Editing a minibinder against the UPF0102 protein DCZ84_01225

The target is the UPF0102 protein DCZ84_01225 from the Parcubacteria group.

Target sequence: MSDTKKQKIGALGEEHVATELIRRGHKIVDRNYCKPWGELDIVSMHENCIHFIEVKTVTRVTSSPHDYEAFENIHPWKRKRLGRIVRTYLLDKRIGDSIDWQIDAVSVTLDPDGGLLAMDFLEDIIL

Starting binder sequence: GWELIASVETDNPDDVRAFGVDPDKSPFQVAEIRLSDDLVLGVFAERDGDEVILYVDLFRRVN

Here is the predicted structure of the unmutated complex.
């Protein structure tokens, strides 16, 4: 799969997640926040809590049970990098201690045509 | 994007002060120092208990 095709699949997965977040009552406050040391896919506000939402999208050619990858099994370096970009965001946007925040991971499974097959949330991941 | 091409860290208080970091101010501090269009220093001060660890990371643009 070419890099451009992977980018399009990832963007489509993020759009599915953004749509579902809005349906659940989230307000999307930022997308694709980037610094040299990291990036945030989706930032949303829901019930006075900021959600930092990391999206992983995969494509399947056949229907299958929901795939889910536990976030806590990622490499420690990736956890450190995510923590730095989250804290960078909080400082950059002047978000004070009175606003709670959490990190959520969302796994998106698409069919070859980009149709949504599955979406699985792992909420409130501890770094 | 960007790639990390060098990283140094120190918990030496003299080095931390030399970068203008106040160890009592906040548990996390960050500075982005742009050296050129393609080269950036990320300077991070992170509190670990009673000590502050300073990281100086060099990033190069790859696209």
């Amino acid at each position: 799969m070419s890099d451009t095709k992977k980018q399009k699949i990832g963007a489509l997965g993020e759009e599915h997640v953004a749509t579902e977040l809005i349906r659940r009552g989230h307000k999307i406050v930022d997308r694709n926040y980037c610094k040299p040391w990291g990036e945030l896919d989706i930032v949303s506000m829901h019930e006075n809590c900021i959600h930092f939402i990391e999206v992983k999208t995969v494509t399947r050619v056949t229907s299958s049970p929901h795939d889910y990858e536990a976030f806590e099994n990622i490499h420690p370096w990736k956890r450190k990098r995510l923590g730095r970009i989250v804290r960078t965001y909080l400082l950059d946007k002047r978000i004070g201690d009175s606003i709670d925040w959490q990190i959520d991971a969302v796994s998106v499974t698409l069919d070859p045509d980009g149709g949504l097959l599955a979406m699985d949330f792992l909420e409130d991941i501890i770094l | 994007g960007w790639e990390l091409i060098a990283s140094v860290e120190t918990d030496n208080p003299d080095d931390v002060r030399a970068f203008g970091v106040d160890p009592d101010k906040s548990p996390f501090q960050v500075a982005e120092i742009r050296l050129s269009d393609d080269l950036v220093l990320g300077v991070f001060a992170e509190r670990d208990g009673d000590e502050v660890i300073l990281y100086v990371d060099l990033f190069r643009r790859v696209n």

All structures and binding effects described here are predicted by computation, and none has been measured.

What does Arg34→Glu do to the starting binder, our first template? Arg34 sits on the binder's second strand and has no lasting contact with the target. This step ranks about the same, so the template, always the best design so far, is unchanged. Glu34 also stays clear of the target, which probably explains why reversing the charge matters little.

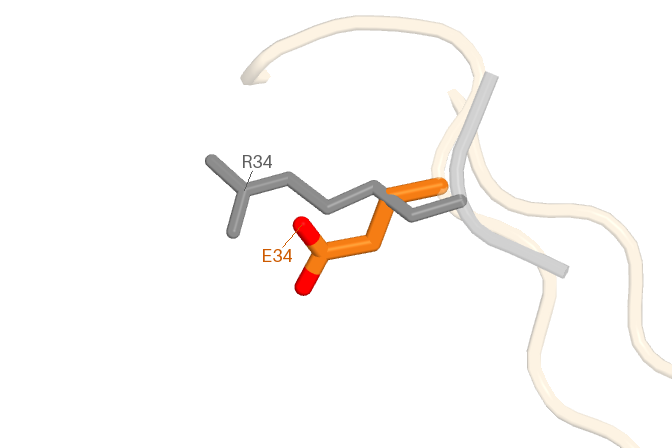
Arg34→Glu, with no target residue near enough to draw; close-ups show old side chains in gray, new ones in orange and target residues in blue. The close-ups each come from a single predicted structure, whose polar contacts are dashed; the text follows the consensus of the predictions, so the two can differ.

How about Pro27→Asp, in a binder loop that has no steady hold on the target? Predicted binding is stronger, and this design becomes the template. Asp27 makes no steady contact either, though the binder's Glu46 now rests against the target's Arg84. The effect may be indirect, through loop flexibility or added negative charge near a basic surface.

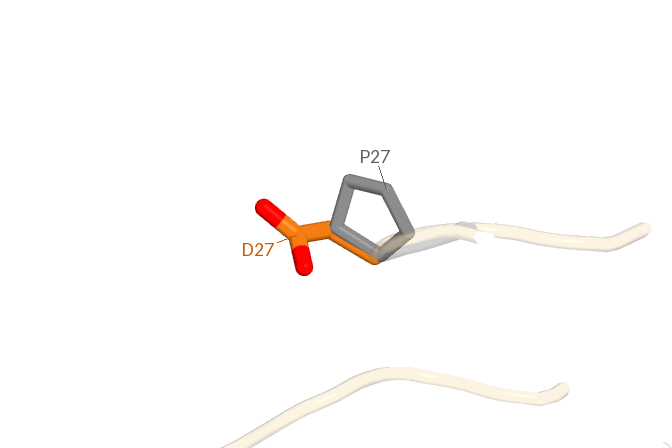
Pro27→Asp, with no target residue within drawing range.

What follows from Glu51→Asp + Val56→Leu, at fourth-strand positions that do not engage the target? The ranking hardly moves, and the template stays. Neither new residue reaches the target. The binder's Glu46 gives up its new packing against the target's Arg84, suggesting that this contact counts for little.

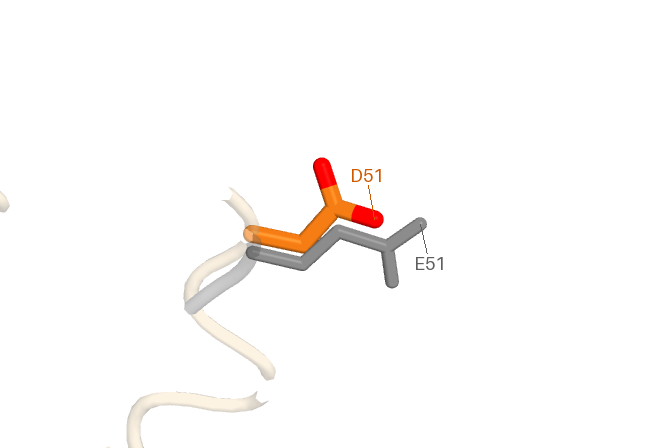
Glu51→Asp, with no target residue nearby to show.

Does Ala18→Ile matter, given that Ala18 lies in the binder's helix without a steady target contact? The design ranks far worse and is dropped. Ile18 does not engage the target either, so the contacts offer no explanation. A bulky, branched side chain may disturb the binder's own fold.

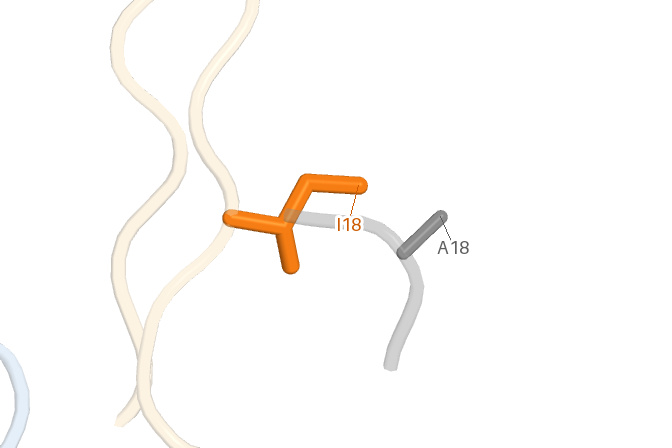
Ala18→Ile, with the old binder overlaid on the new pose and no target residue near enough to draw.

And Ile53→Thr, at another fourth-strand position without a target partner? Predicted binding is essentially unchanged, so the template is kept. Thr53 stays off the target, and the loss of packing between the binder's Glu46 and the target's Arg84 again has no evident cost.

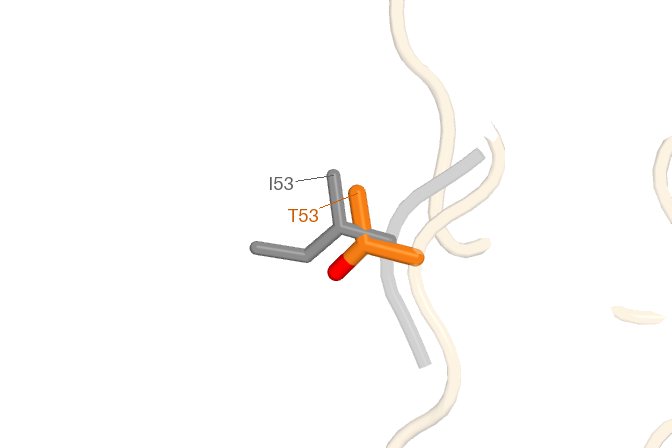
Ile53→Thr, with no target residue close enough to appear.

What happens with Tyr55→Glu + Phe59→Gln, both on the fourth strand? Tyr55 hydrogen-bonds to the target's Lys80 and lies against both Lys80 and Arg84, while Phe59 covers the target's Pro36 and Trp37. Predicted binding is much weaker, and the pair is discarded. Glu55 forms salt bridges with Lys80 and Arg84, but Gln59 keeps only Pro36, and the binder's Phe28 and Glu46 stop packing against Arg84. Lost aromatic contact with Trp37 may outweigh the new charge pairs, though the edits cannot be separated.

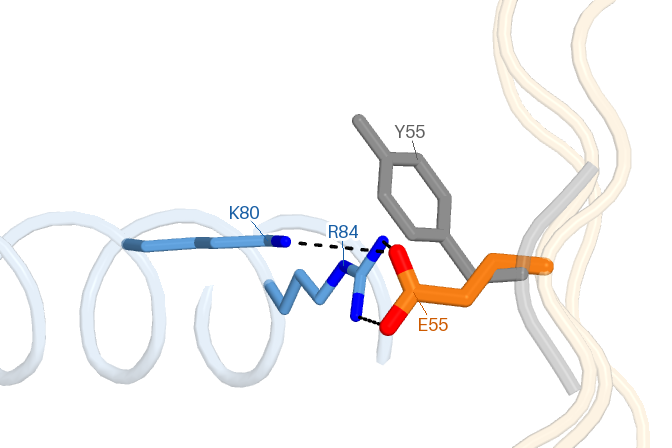
Tyr55→Glu beside the target's Lys80 and Arg84.

What is the effect of Glu32→Ser on the second strand? Glu32 forms a salt bridge with the target's Lys35 and leans on its Trp37. This step ranks worse, leaving the template in place. Ser32 still meets Trp37, but it is short and uncharged, and the vanished salt bridge is the likely cost.

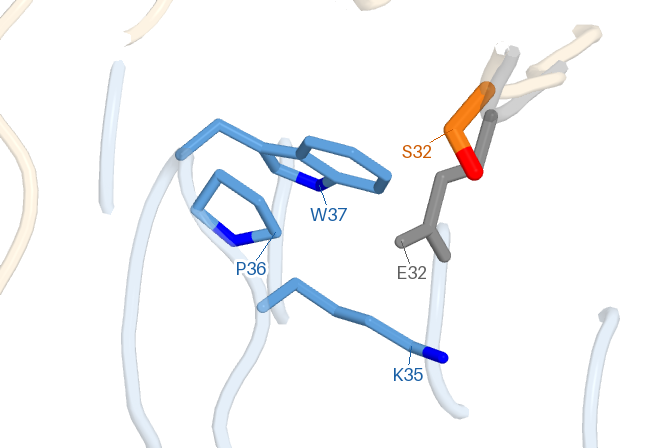
Glu32→Ser with the target's Lys35, Pro36 and Trp37.

How does Tyr55→Met fare, replacing the ring that lies along the target's Lys80 and Arg84 and hydrogen-bonds to Lys80? Predicted binding is weaker, and the edit is not kept. Met55 only grazes those two residues. It seems to give up tyrosine's polar bond and broad contact without offering these positive side chains anything in return.

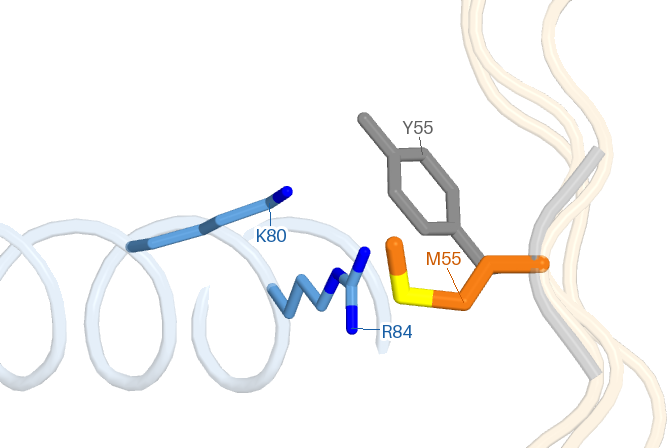
Tyr55→Met near the target's Lys80 and Arg84.

What about Leu54→Arg + Tyr55→Asp? Leu54 has no steady target contact, while its neighbor Tyr55 engages the target's Lys80 and Arg84. The design ranks far better, and both edits enter the template. Asp55 forms a salt bridge with Arg84, Arg54 stays off the target, and the binder's Phe28 trades the target's Leu91 for Thr88. Another carboxylate at Arg84 is a plausible reason for the gain, but neither edit is tested alone.

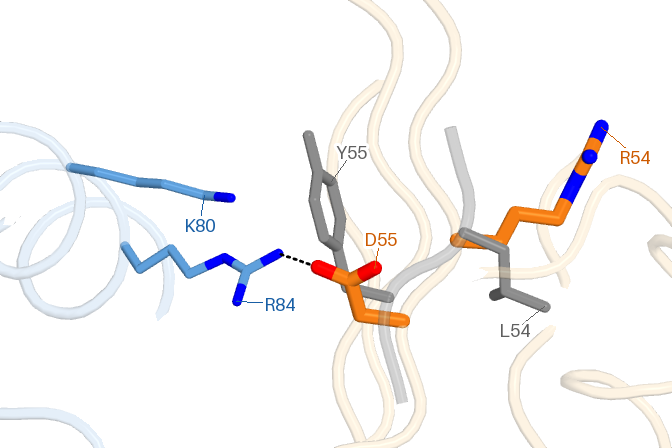
Leu54→Arg + Tyr55→Asp with the target's Lys80 and Arg84.

Where does Val30→Pro lead, when Val30 sits on the second strand against the target's Trp37? It leads to much weaker predicted binding and is set aside. Pro30 touches Trp37 and also the target's Leu91, while the binder's Phe28 moves from Thr88 back to Leu91. Proline lacks the backbone NH used in strand pairing, so it may distort the sheet despite the added contact.

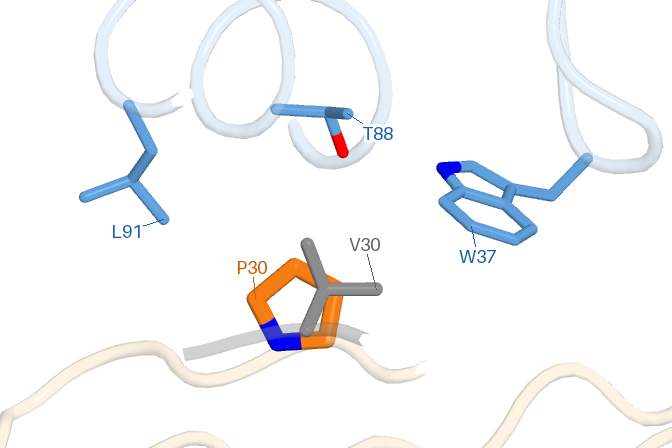
Val30→Pro with the target's Trp37, Thr88 and Leu91.

What comes of Asp57→Ser + Phe59→Glu? On the fourth strand, Asp57 makes a salt bridge with the target's Arg84, and Phe59 rests on its Pro36 and Trp37. The pair ranks far worse and is not carried forward. Ser57 scarcely reaches Arg84. Glu59 still meets Pro36 and Trp37 and pairs with the target's Arg81, and the binder's Asp27 gains a backbone hydrogen bond with the target's Arg87. These additions apparently cannot offset the lost Arg84 bridge, the lost ring, or both.

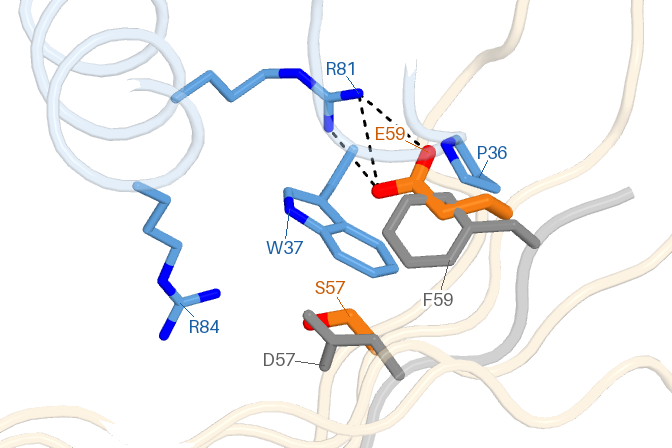
Asp57→Ser + Phe59→Glu with the target's Pro36, Trp37, Arg81 and Arg84.

How does the third strand respond to Phe44→Tyr + Glu46→Met? Phe44 contacts the target's Trp37 and Arg84, and Glu46 pairs its charge with Arg84. Predicted binding is far weaker, so the template stands. Tyr44 keeps Arg84 but loses Trp37, and Met46 merely brushes the target's Arg87. Either the missing tryptophan contact or the missing salt bridge could be responsible.

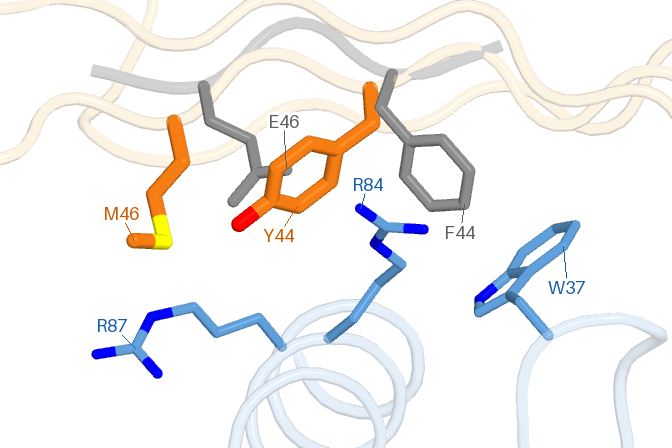
Phe44→Tyr + Glu46→Met with the target's Trp37, Arg84 and Arg87.

What if the edits are Glu46→Tyr + Phe59→Ile? Glu46 is salt-bridged to the target's Arg84, and Phe59 lies over its Pro36 and Trp37. This design ranks far worse and is rejected. The binder shifts on the target, with Tyr46 only skimming Lys80 and Arg84, although Ile59 retains Pro36 and Trp37. Losing the acid at position 46 is again a suspect, but the smaller side chain at 59 may contribute.

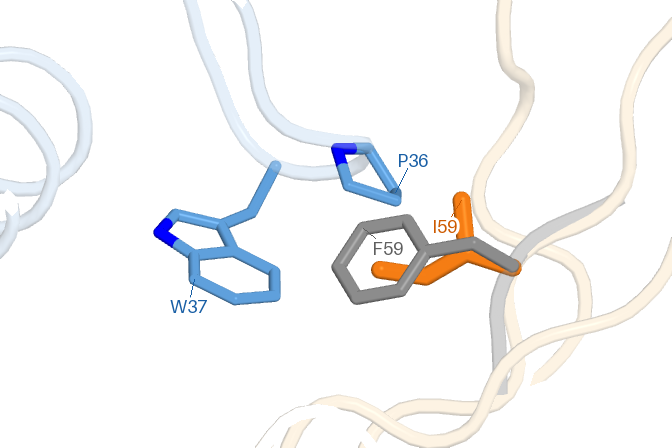
Phe59→Ile with the target's Pro36 and Trp37.

What does Phe28→Val + Glu32→Ala do on the second strand? Phe28 lies against the target's helical Arg87 and Thr88, while Glu32 engages its Lys35 and Trp37. The ranking is far worse, and neither edit is kept. The prediction cannot place this binder reliably, so its contacts are unknown. Shrinking both side chains plausibly loosens two separate footholds at once.

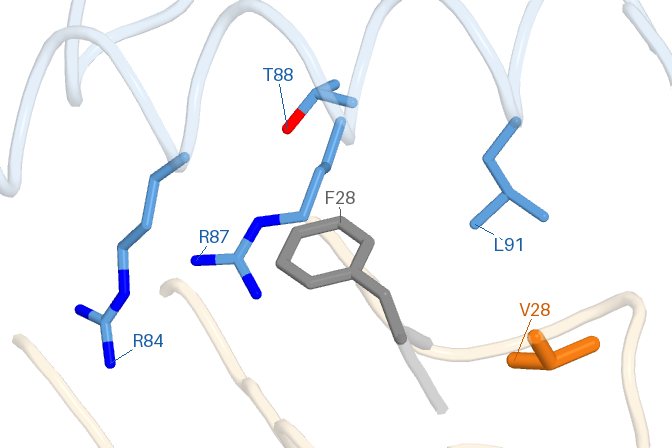
Phe28→Val, with the variant overlaid on the template's pose, beside the target's Arg84, Arg87, Thr88 and Leu91.

How do Asp55→Ser + Phe59→Tyr compare with the template, where Asp55 bridges to the target's Arg84 and Phe59 covers its Pro36 and Trp37? They rank about level with it, so it remains unchanged. Ser55 hydrogen-bonds to Arg84, and Tyr59 keeps both of phenylalanine's partners. A small polar residue and an aromatic ring seem to preserve the same roles, though one edit could be masking the other.

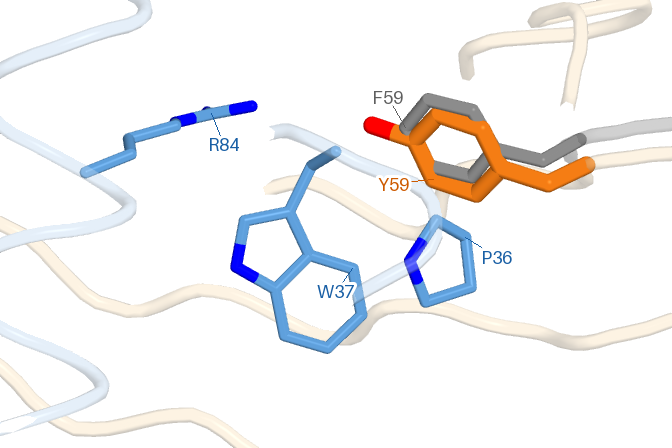
Phe59→Tyr with the target's Pro36, Trp37 and Arg84.

What does Phe28→Ile do by itself, exchanging the ring that meets the target's Arg87 and Thr88 for a branched side chain? Predicted binding is much weaker, and Phe28 stays. Ile28 holds Arg87 but not Thr88. Hydrophobicity alone appears insufficient here, and the reach and flat face of the ring probably matter.

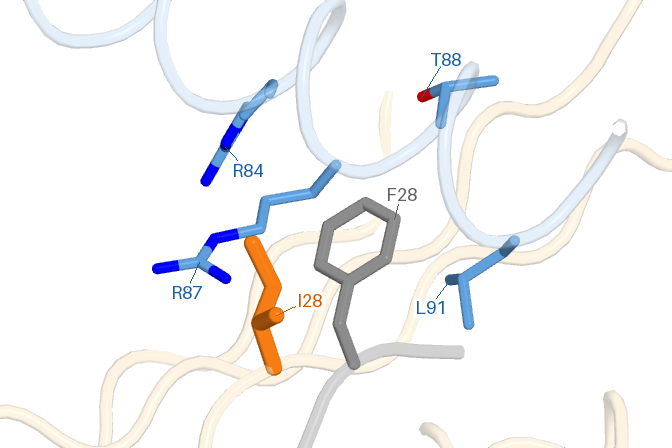
Phe28→Ile with the target's Arg84, Arg87, Thr88 and Leu91.

And what of Asp55→Leu, at the residue that pairs with the target's Arg84? It ranks worse and is not adopted. Leu55 hardly meets Arg84, the binder's Asp57 loses its own salt bridge to that arginine, and the binder's Val30 takes over from Phe28 at the target's Thr88. As with methionine, a nonpolar side chain seems poorly matched to this charged patch.

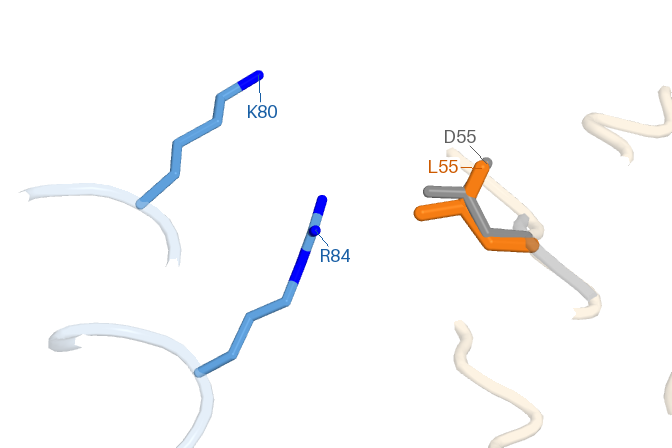
Asp55→Leu near the target's Lys80 and Arg84.

What happens with Val40→Leu, where the third strand meets the target's Pro36? Predicted binding is far weaker, so Val40 is retained. Leu40 still touches Pro36, and the contacts do not account for the drop. The larger side chain may crowd the fit, or suit the strand less well than valine.

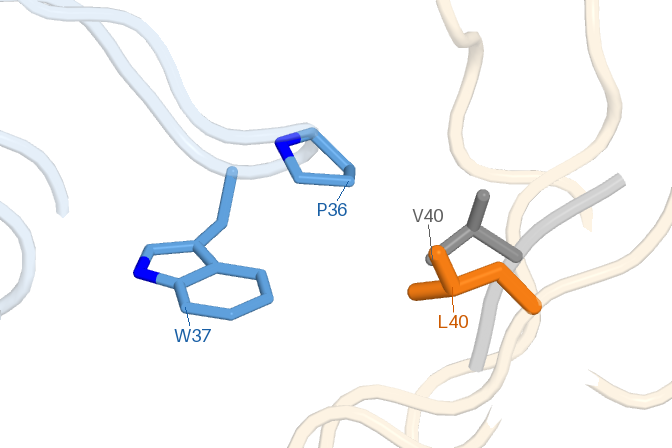
Val40→Leu with the target's Pro36 and Trp37.

The best design overall carries Pro27→Asp + Leu54→Arg + Tyr55→Asp. It ranks far better than the starting binder, and its interface is predicted with confidence.

Final binder sequence: GWELIASVETDNPDDVRAFGVDPDKSDFQVAEIRLSDDLVLGVFAERDGDEVIRDVDLFRRVN

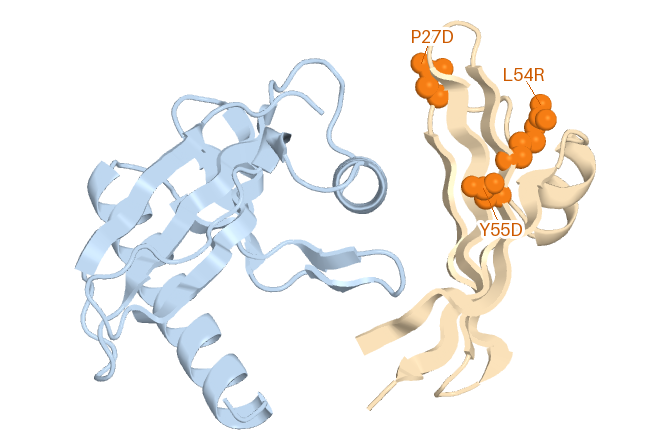
The whole final complex, with the target in pale blue, the binder in pale orange and side chains that differ from the start as orange spheres.

The predictions favor a binder sheet that covers the target's Pro36 and Trp37 loop with nonpolar side chains: Val30, Val40, Phe44 and Phe59, along with the untested Trp2. Position 59 appears to prefer an aromatic ring, although it is only ever edited in pairs. At the edges, the models favor the binder's Glu32 for the target's Lys35, and the ring of the binder's Phe28 against the target's Arg87 and Thr88.

Around the target's Arg84, the predictions favor an acidic cluster of the binder's Glu46, Asp55 and Asp57, with serine a possible alternative at 55. The binder's Asp27 helps without a steady contact, and Arg54 accompanies Asp55 with its own contribution unknown.

The models disfavor methionine or leucine at binder position 55, isoleucine at 28, proline at 30, serine at 32, and extra bulk at 40 or at 18, even though 18 lies off the interface. Designs that give up the acid at 46 or 57 also rank far worse, though always alongside another edit.